# A nanobody against a DUF2508 family protein

A tryptophan sits at the centre of this site on a DUF2508 family protein from Eubacteriales, amid a largely helical surface with charged patches on either side. All structures and binding outcomes here were predicted computationally rather than measured.

Target: MMEHTDANKHVLKLSEEKQHEHLLDEIKEVSRLLACNRQWFELESNQDMIEACIYEDRALQARYRHLLDVAKQQGIAVPPFETYF

Starting nanobody: QVQLVETGGGLVQPGGSLRLSCAASGFSINIYLWGWARQVPGKGLEWVSYIFSDGRIYYQDSVKGRFTISRDNAKSTVYLQMNSLKPEDTAVYYCATIYVDSETGDAGISWGQGTQVTVSS

Predicted structure:
């Protein structure tokens, strides 16, 4: 447990702000990857590759939901523009 | 913005080999996924092979055992080694990528202009 000094409080605040920024960046990235993957896989008509497309989409969706759950637990608001379409 | 440049297409006899290359250029990019697609005459565009950043590789059934996708991350380049070529492999081959801008976290899709592969006697 860190002691309560002005320097320690400042370091903790910066660490928390940086952690929140990284989480929001990761949510933004996964949201955009999900959109890109869906556009990419719309071309897929070959049955032997369709399973790979479905698996990748489900993996990204699961990662996205996990990140949103983490943000909710930390009280971090996620901007609507970073939600998947 | 990512630009893709394909090379290596040409005319080859059945049973022959070709190696396609595709180099990406752009500032501060990470590649999430490389792909090779082809447009066979009289058919739509179809994916041939994918390689993900974590190394997972997929091939469509018709090219398994004959084609090999690989990459060189230092050169931001993907390759398609095509062996035992058949007339039905005749197509325009396109490389494509899903990239991530490492500074903004934005992602996008880019396509090359295509390179003709013709397998004929």
């Amino acid at each position: 447990m860190m002691e309560h000094t002005d320097a320690n409080k400042h370091v903790l605040k910066l660490s928390e702000e940086k952690q929140h920024e990284h989480l929001l960046d990761e949510i933004k990235e996964v949201s955009r990857l999900l959109a890109c993957n869906r556009q990419w896989f719309e071309l897929e008509s070959n049955q032997d590759m369709i399973e790979a497309c479905i698996y990748e989409d489900r993996a990204l969706q699961a990662r996205y939901r996990h990140l949103l759950d983490v943000a909710k637990q930390q009280g971090i608001a996620v901007p609507p523009f970073e939600t998947y379409f | 913005q990512v630009q893709l440049v394909e090379t290596g297409g040409g005319l080859v006899q059945p049973g022959g080999s070709l190696r396609l290359s595709c180099a990406a250029s752009g500032f501060s990019i990470n590649i999430y996924l490389w792909g090779w697609a082809r447009q066979v005459p009289g058919k739509g565009l179809e994916w041939v092979s994918y390689i993900f950043s974590d190394g997972r590789i997929y091939y469509q059934d018709s090219v398994k055992g004959r084609f090999t996708i690989s990459r060189d991350n230092a050169k931001s380049t993907v390759y398609l080694q095509m062996n035992s070529l058949k007339p039905e492999d005749t197509a325009v081959y396109y490389c494509a990528t899903i990239y991530v801008d490492s500074e903004t976290g934005d992602a996008g899709i880019s396509w090359g202009q295509g390179t003709q592969v013709t397998v004929s006697s």

Numbering is sequential along each chain, not by an antibody scheme. The starting binder surrounded that tryptophan, target Trp40, with Leu33, Trp47, Tyr50, Ala96, Ile98 and Ile109. Each candidate was built on the best so far, the working design, and compared with it.

## F52Y/Y59L

In the binder's CDR2, Phe52 rested against target Glu56, while Tyr59 only grazed target Asp48 and Met49. The F52Y/Y59L interaction was predicted to gain strength over the starting design, and this became the working design.

Tyr52 kept the Glu56 contact, and the Leu59 backbone hydrogen-bonded to target Asn46. Binder Gly105 gained a backbone bond to target Glu29, although binder Tyr50 lost its bond to target Glu44. A slight reseating may explain the gain, but neither substitution can be credited alone.

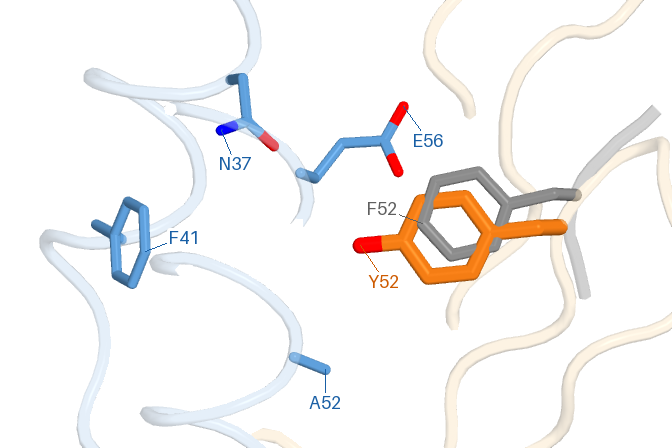
F52Y near target Ala52 and Glu56, with the old side chain gray, the new one orange and target residues blue. Only one of the repeated predictions is pictured each time, with dashes for its possible hydrogen bonds; some don't hold up in repeat predictions, and the text doesn't count them.

## I98M/V100I

In CDR3, Ile98 lay against target Cys36 and Trp40, and Val100 against target Glu29 and Leu33. Predicted affinity roughly matched the working design, which was retained.

Met98 additionally reached target Leu33 and Asn37, while Ile100 kept valine's partners. This patch apparently tolerated other hydrophobic side chains without rewarding them.

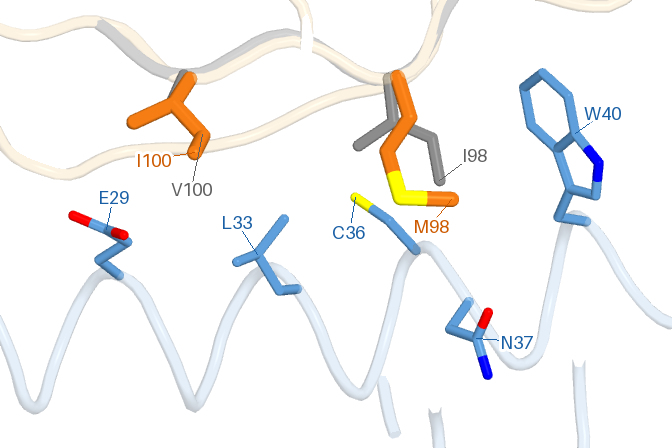
I98M/V100I with target Glu29, Leu33, Cys36 and Trp40.

## I29F/D106Y

Binder Ile29, in CDR1, had no stable target contact; Asp106, in CDR3, touched target Lys28 and formed a salt bridge with target Arg32. The pair greatly destabilized the modelled complex and was dropped.

No reliable pose emerged. Removing a carboxylate from between basic residues is a plausible cause, though Phe29 could also have disturbed its own loop.

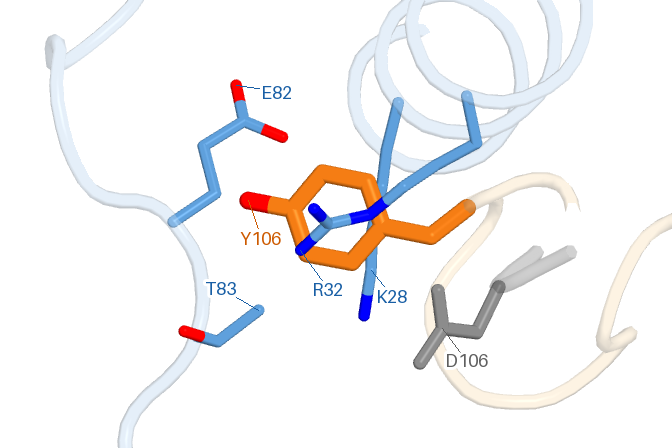
D106Y near target Lys28 and Arg32, overlaid on the working design's pose.

## S28T/R56S/I98M/D106Y

Binder Ser28 made no consistent contact. Arg56, in CDR2, paired with target Glu56, Ile98 touched target Cys36 and Trp40, and Asp106 paired with target Arg32. The predicted interaction lost much of its strength, so the working design stood.

The binding geometry became uncertain. Since Met98 had been tolerated earlier, removing the salt-bridging side chains seems the likelier explanation.

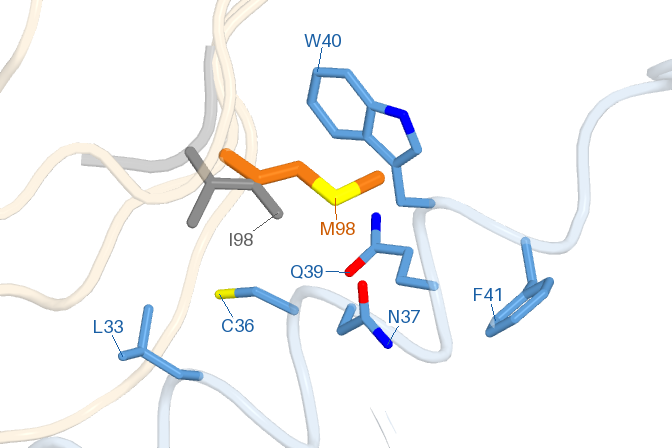
I98M near target Cys36 and Trp40, overlaid on the working design's pose.

## T97S/D106E

In CDR3, Thr97 brushed target Trp40, and Asp106 engaged target Lys28 and Arg32. Computed affinity fell sharply, and the candidate was discarded.

Ser97 still brushed Trp40, and Glu106 kept the Arg32 salt bridge but no longer lay against Lys28. Binder Gly105 lost its bond to target Glu29, and binder Ala107 its contact with target Leu33. The longer acid may have displaced the loop, though Ser97 could share responsibility.

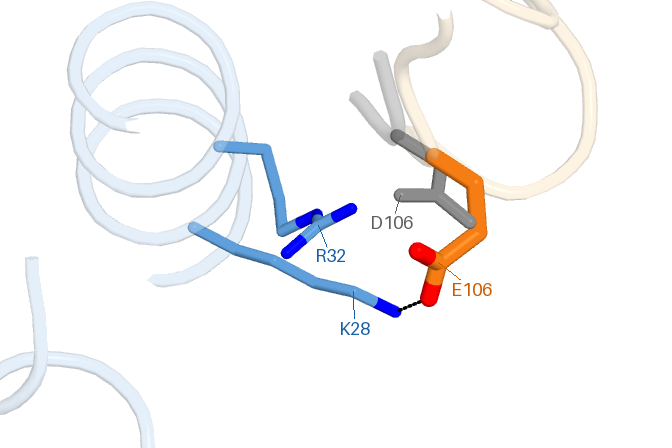
D106E with target Lys28 and Arg32.

## R56K/G105Y/A107N/I109M

Binder Arg56 paired with target Glu56. Along CDR3, Gly105 bonded to the target's Glu29 backbone, Ala107 touched target Arg32 and Leu33, and Ile109 met target Cys36, Gln39 and Trp40. Together the substitutions strongly destabilized the predicted complex and were rejected.

No dependable pose remained. Replacing a small, close-fitting alanine with polar asparagine might be costly, but the effects cannot be separated.

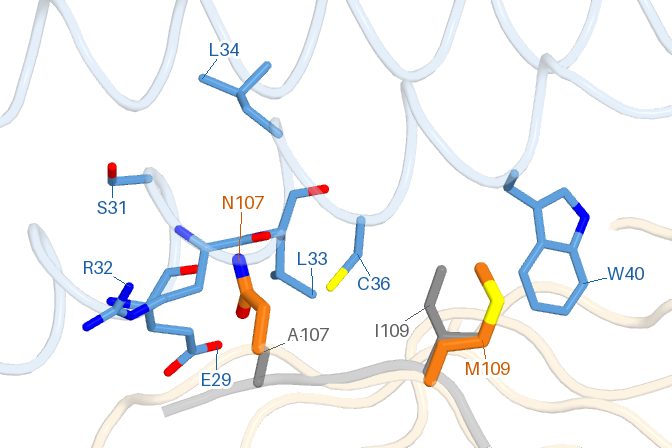
A107N/I109M near target Arg32, Leu33, Cys36 and Trp40, overlaid on the working design's pose.

## S102R/E103R/G105R/G108M

Within CDR3, Ser102 had no lasting contact, Glu103 skimmed target Asp25, Gly105 bonded to target Glu29, and Gly108 skimmed target Cys36. The modelled interaction gained strength, and all four substitutions entered the working design.

Arg105 lay against Asp25 and formed a salt bridge with Glu29, while binder Thr104 gained a backbone bond to target Lys28. Arg102 and Arg103 found no fixed partners, and Met108 remained marginal. A more positive loop probably suited this acidic stretch of helix.

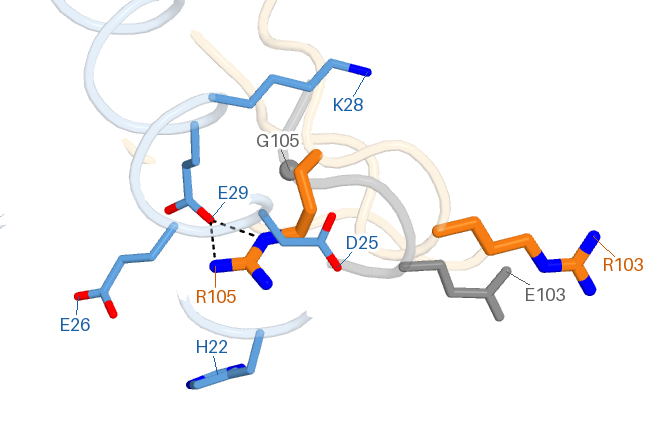
G105R/E103R with target Asp25, Glu26 and Glu29.

## L33R/Y52F/R105G/D106Y

The binder's Leu33, in CDR1, touched target Trp40, and its Tyr52 touched target Glu56. Its Arg105 and Asp106 paired with target Glu29 and Arg32, respectively. Predicted affinity dropped far below the working design, which was kept.

The pose was unresolved. Phe52 and Gly105 had both worked in the starting complex, so suspicion falls more on Tyr106 and on placing a charge beside Trp40.

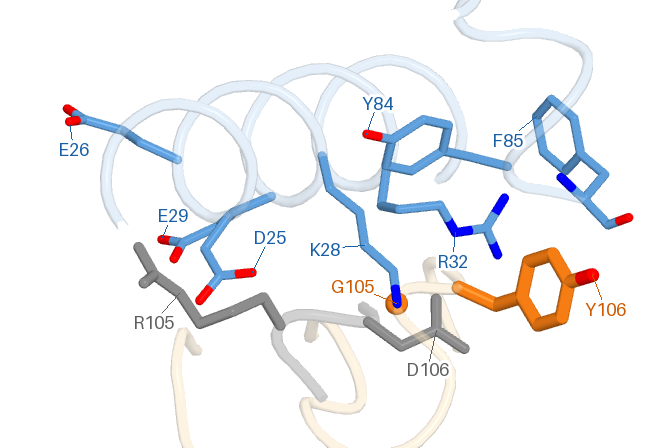
D106Y/R105G near target Lys28, Glu29 and Arg32, overlaid on the working design's pose.

## Y52F/V100I/R105G/D106Y

Binder Tyr52 contacted target Glu56, Val100 contacted target Glu29 and Leu33, and Arg105 and Asp106 supplied CDR3's salt bridges. This combination severely destabilized the computed complex and was set aside.

Again no pose was trustworthy. The other three incoming residues had each appeared in well-defined complexes, which points toward Tyr106 without isolating it.

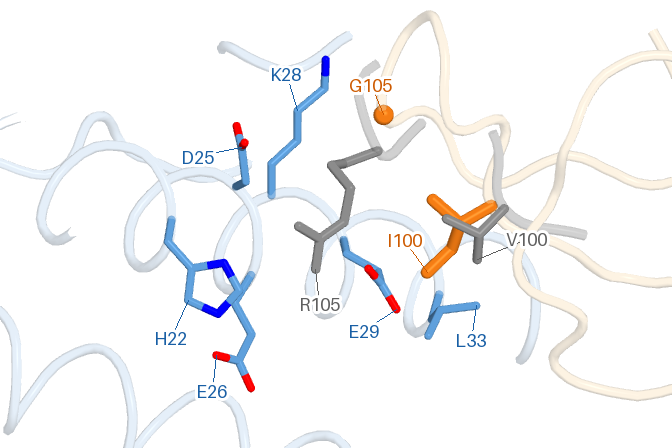
R105G/V100I near target Asp25, Glu29 and Leu33, overlaid on the working design's pose.

## G35R/Y50F/Y52S/T104I

Binder Gly35, in CDR1, grazed target Trp40. Tyr50 touched target Trp40 and Met49 and had regained its bond to target Glu44. Tyr52 met target Glu56, and the Thr104 backbone bonded to target Lys28. The interaction was predicted to lose considerable strength, and the working design remained.

Arg35 reached Trp40 and Met49 and formed a salt bridge with Glu44. However, Phe50 left Trp40, Ser52 and Ile104 made only glancing contacts, and binder Trp47 lost its bond to the Trp40 backbone. The bulky arginine may have disrupted more than its salt bridge repaid.

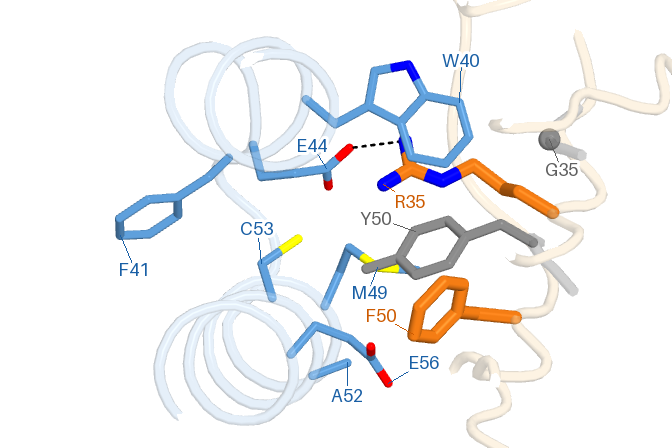
Y50F/G35R with target Trp40, Glu44 and Met49.

## L33Y/Y58H

Binder Leu33 sat against target Trp40, and Tyr58, in CDR2, against target Ala52. Expected affinity decreased steeply, and neither substitution was kept.

The candidate had no convincing pose. Tyrosine may have been too large beside Trp40, although His58 could also have weakened the CDR2 contact.

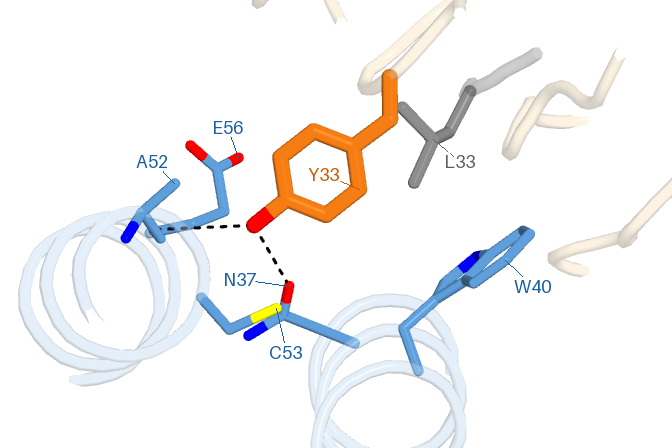
L33Y with target Asn37, Trp40 and Glu56.

## L33W/I98M

Binder Leu33 and Ile98 both touched target Trp40, with Ile98 also meeting target Cys36. The pair heavily destabilized the modelled complex and was abandoned.

No pose could be trusted. Given the earlier tolerance of Met98, crowding by the binder's new Trp33 is the more likely cause.

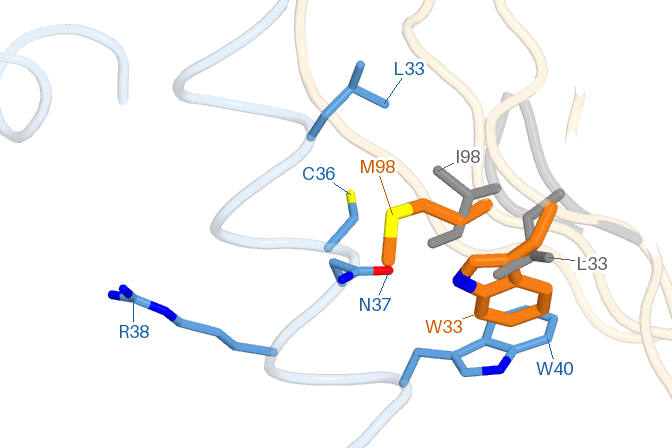
I98M/L33W near target Cys36, Asn37 and Trp40, overlaid on the working design's pose.

## R105T/M108F

Binder Arg105 engaged target Asp25 and Glu29, while Met108 hardly reached target Cys36. The predicted interaction became much weaker, leaving the working design in place.

Thr105 touched only Asp25, Phe108 stayed peripheral, and binder Ala107 lost a backbone bond to target Arg32. Threonine offered neither arginine's salt bridge nor glycine's earlier backbone bond to Glu29, which may explain the loss, though Phe108 could have contributed.

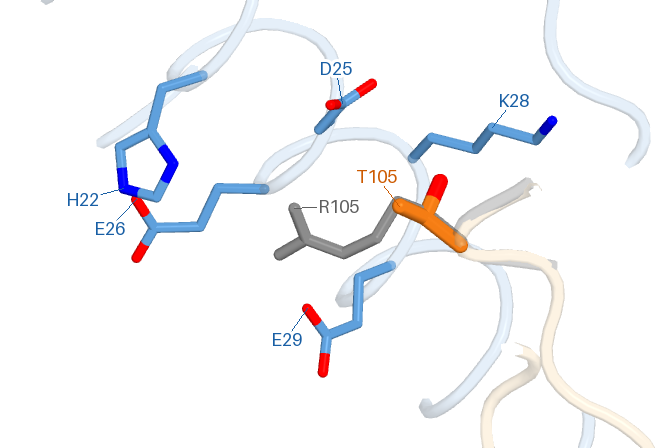
R105T with target Asp25, Lys28 and Glu29.

## Y50V/L59Y

Binder Tyr50 contacted target Trp40, Met49 and Glu44, while Leu59 by now only brushed Met49. Predicted affinity increased, and this became the working design.

Val50 touched Trp40 alone. The restored Tyr59 bonded through its backbone to target Asn46, and binder Tyr58 reached target Asp48. Framework Asp61 traded an unfavourable approach to Asp48 for a hydrogen bond to Asn46. The smaller valine may have let this edge settle, although the substitutions were not tried separately.

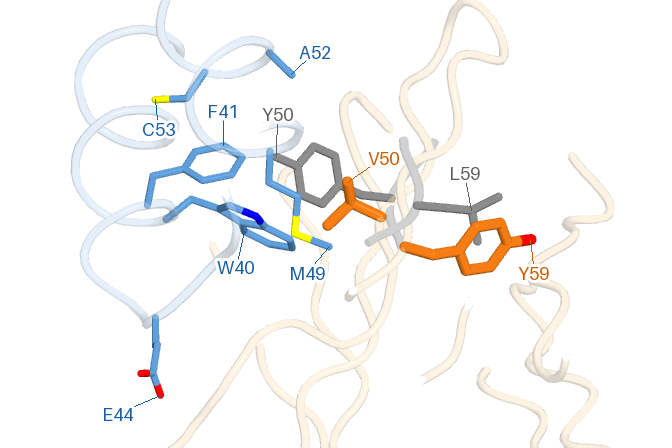
Y50V/L59Y with target Trp40, Glu44 and Met49.

## R56Y/Y59F

Binder Arg56 lay against target Tyr55 and paired with target Glu56; Tyr59 bonded to target Asn46. The substitutions greatly destabilized the predicted complex and were not adopted.

No clear pose survived. Phenylalanine could in principle make the same backbone bond, so removing the arginine is the more plausible cause.

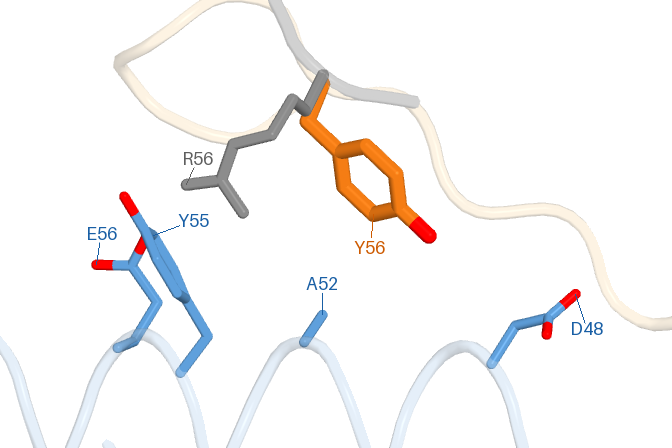
R56Y near target Tyr55 and Glu56, overlaid on the working design's pose.

## L33Y/Y59N/T97P/D106N

Binder Leu33 touched target Trp40, which Thr97 merely grazed. Tyr59 bonded to target Asn46, and Asp106 engaged target Lys28 and Arg32. The computed interaction lost a great deal of strength, and the working design stood.

The pose was indeterminate. Added bulk at 33, lost charge at 106 and proline's constraint on the CDR3 base could each have contributed.

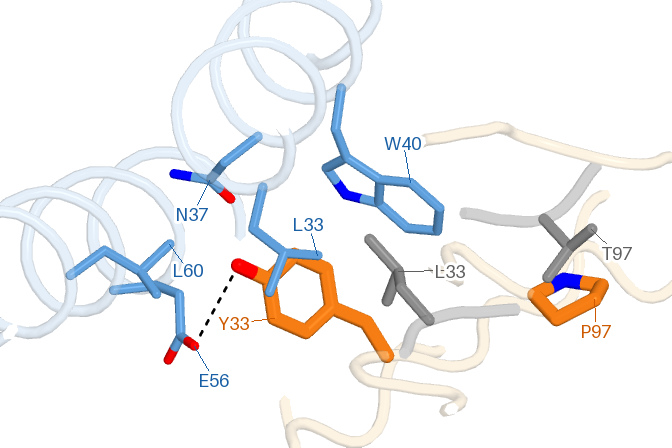
L33Y/T97P near target Trp40, overlaid on the working design's pose.

## What the target wants

The best design was the Y50V/L59Y candidate, with a confidently modelled interface and far better predicted binding than the start. Its net substitutions were Y50V/F52Y/S102R/E103R/G105R/G108M.

Final nanobody: QVQLVETGGGLVQPGGSLRLSCAASGFSINIYLWGWARQVPGKGLEWVSVIYSDGRIYYQDSVKGRFTISRDNAKSTVYLQMNSLKPEDTAVYYCATIYVDRRTRDAMISWGQGTQVTVSS

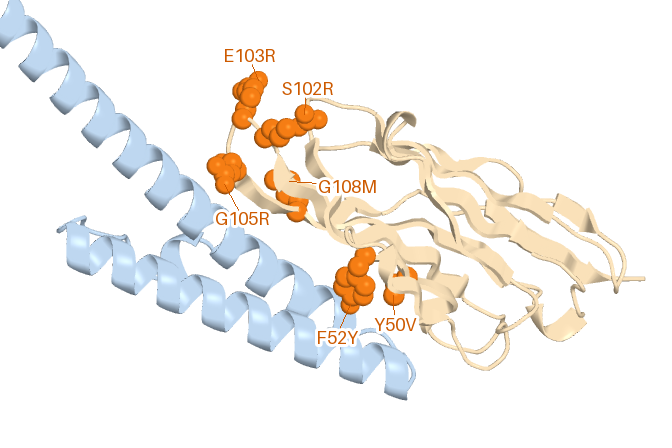
The final complex, with the target pale blue, the binder pale orange and side chains differing from the start as orange spheres.

The predictions favor a close hydrophobic fit around target Trp40, supplied by binder Leu33, Trp47, Val50, Ala96, Ile98 and Ile109. Binder Tyr52 and Tyr58 provide aromatic contacts near target Ala52, while the backbone at binder position 59 and the Asp61 side chain bond to target Asn46.

Around that core, they favor complementary charges: binder Arg56 against target Glu56, Arg105 against target Glu29, and the short acid Asp106 against target Arg32.

They disfavor large or charged replacements for binder Leu33 and any tested replacement of Arg56 or Asp106, even with charge preserved. Crowding target Trp40 from binder position 35 also looks risky. Because every candidate combined substitutions, these preferences remain inferences from recurring patterns and modelled contacts.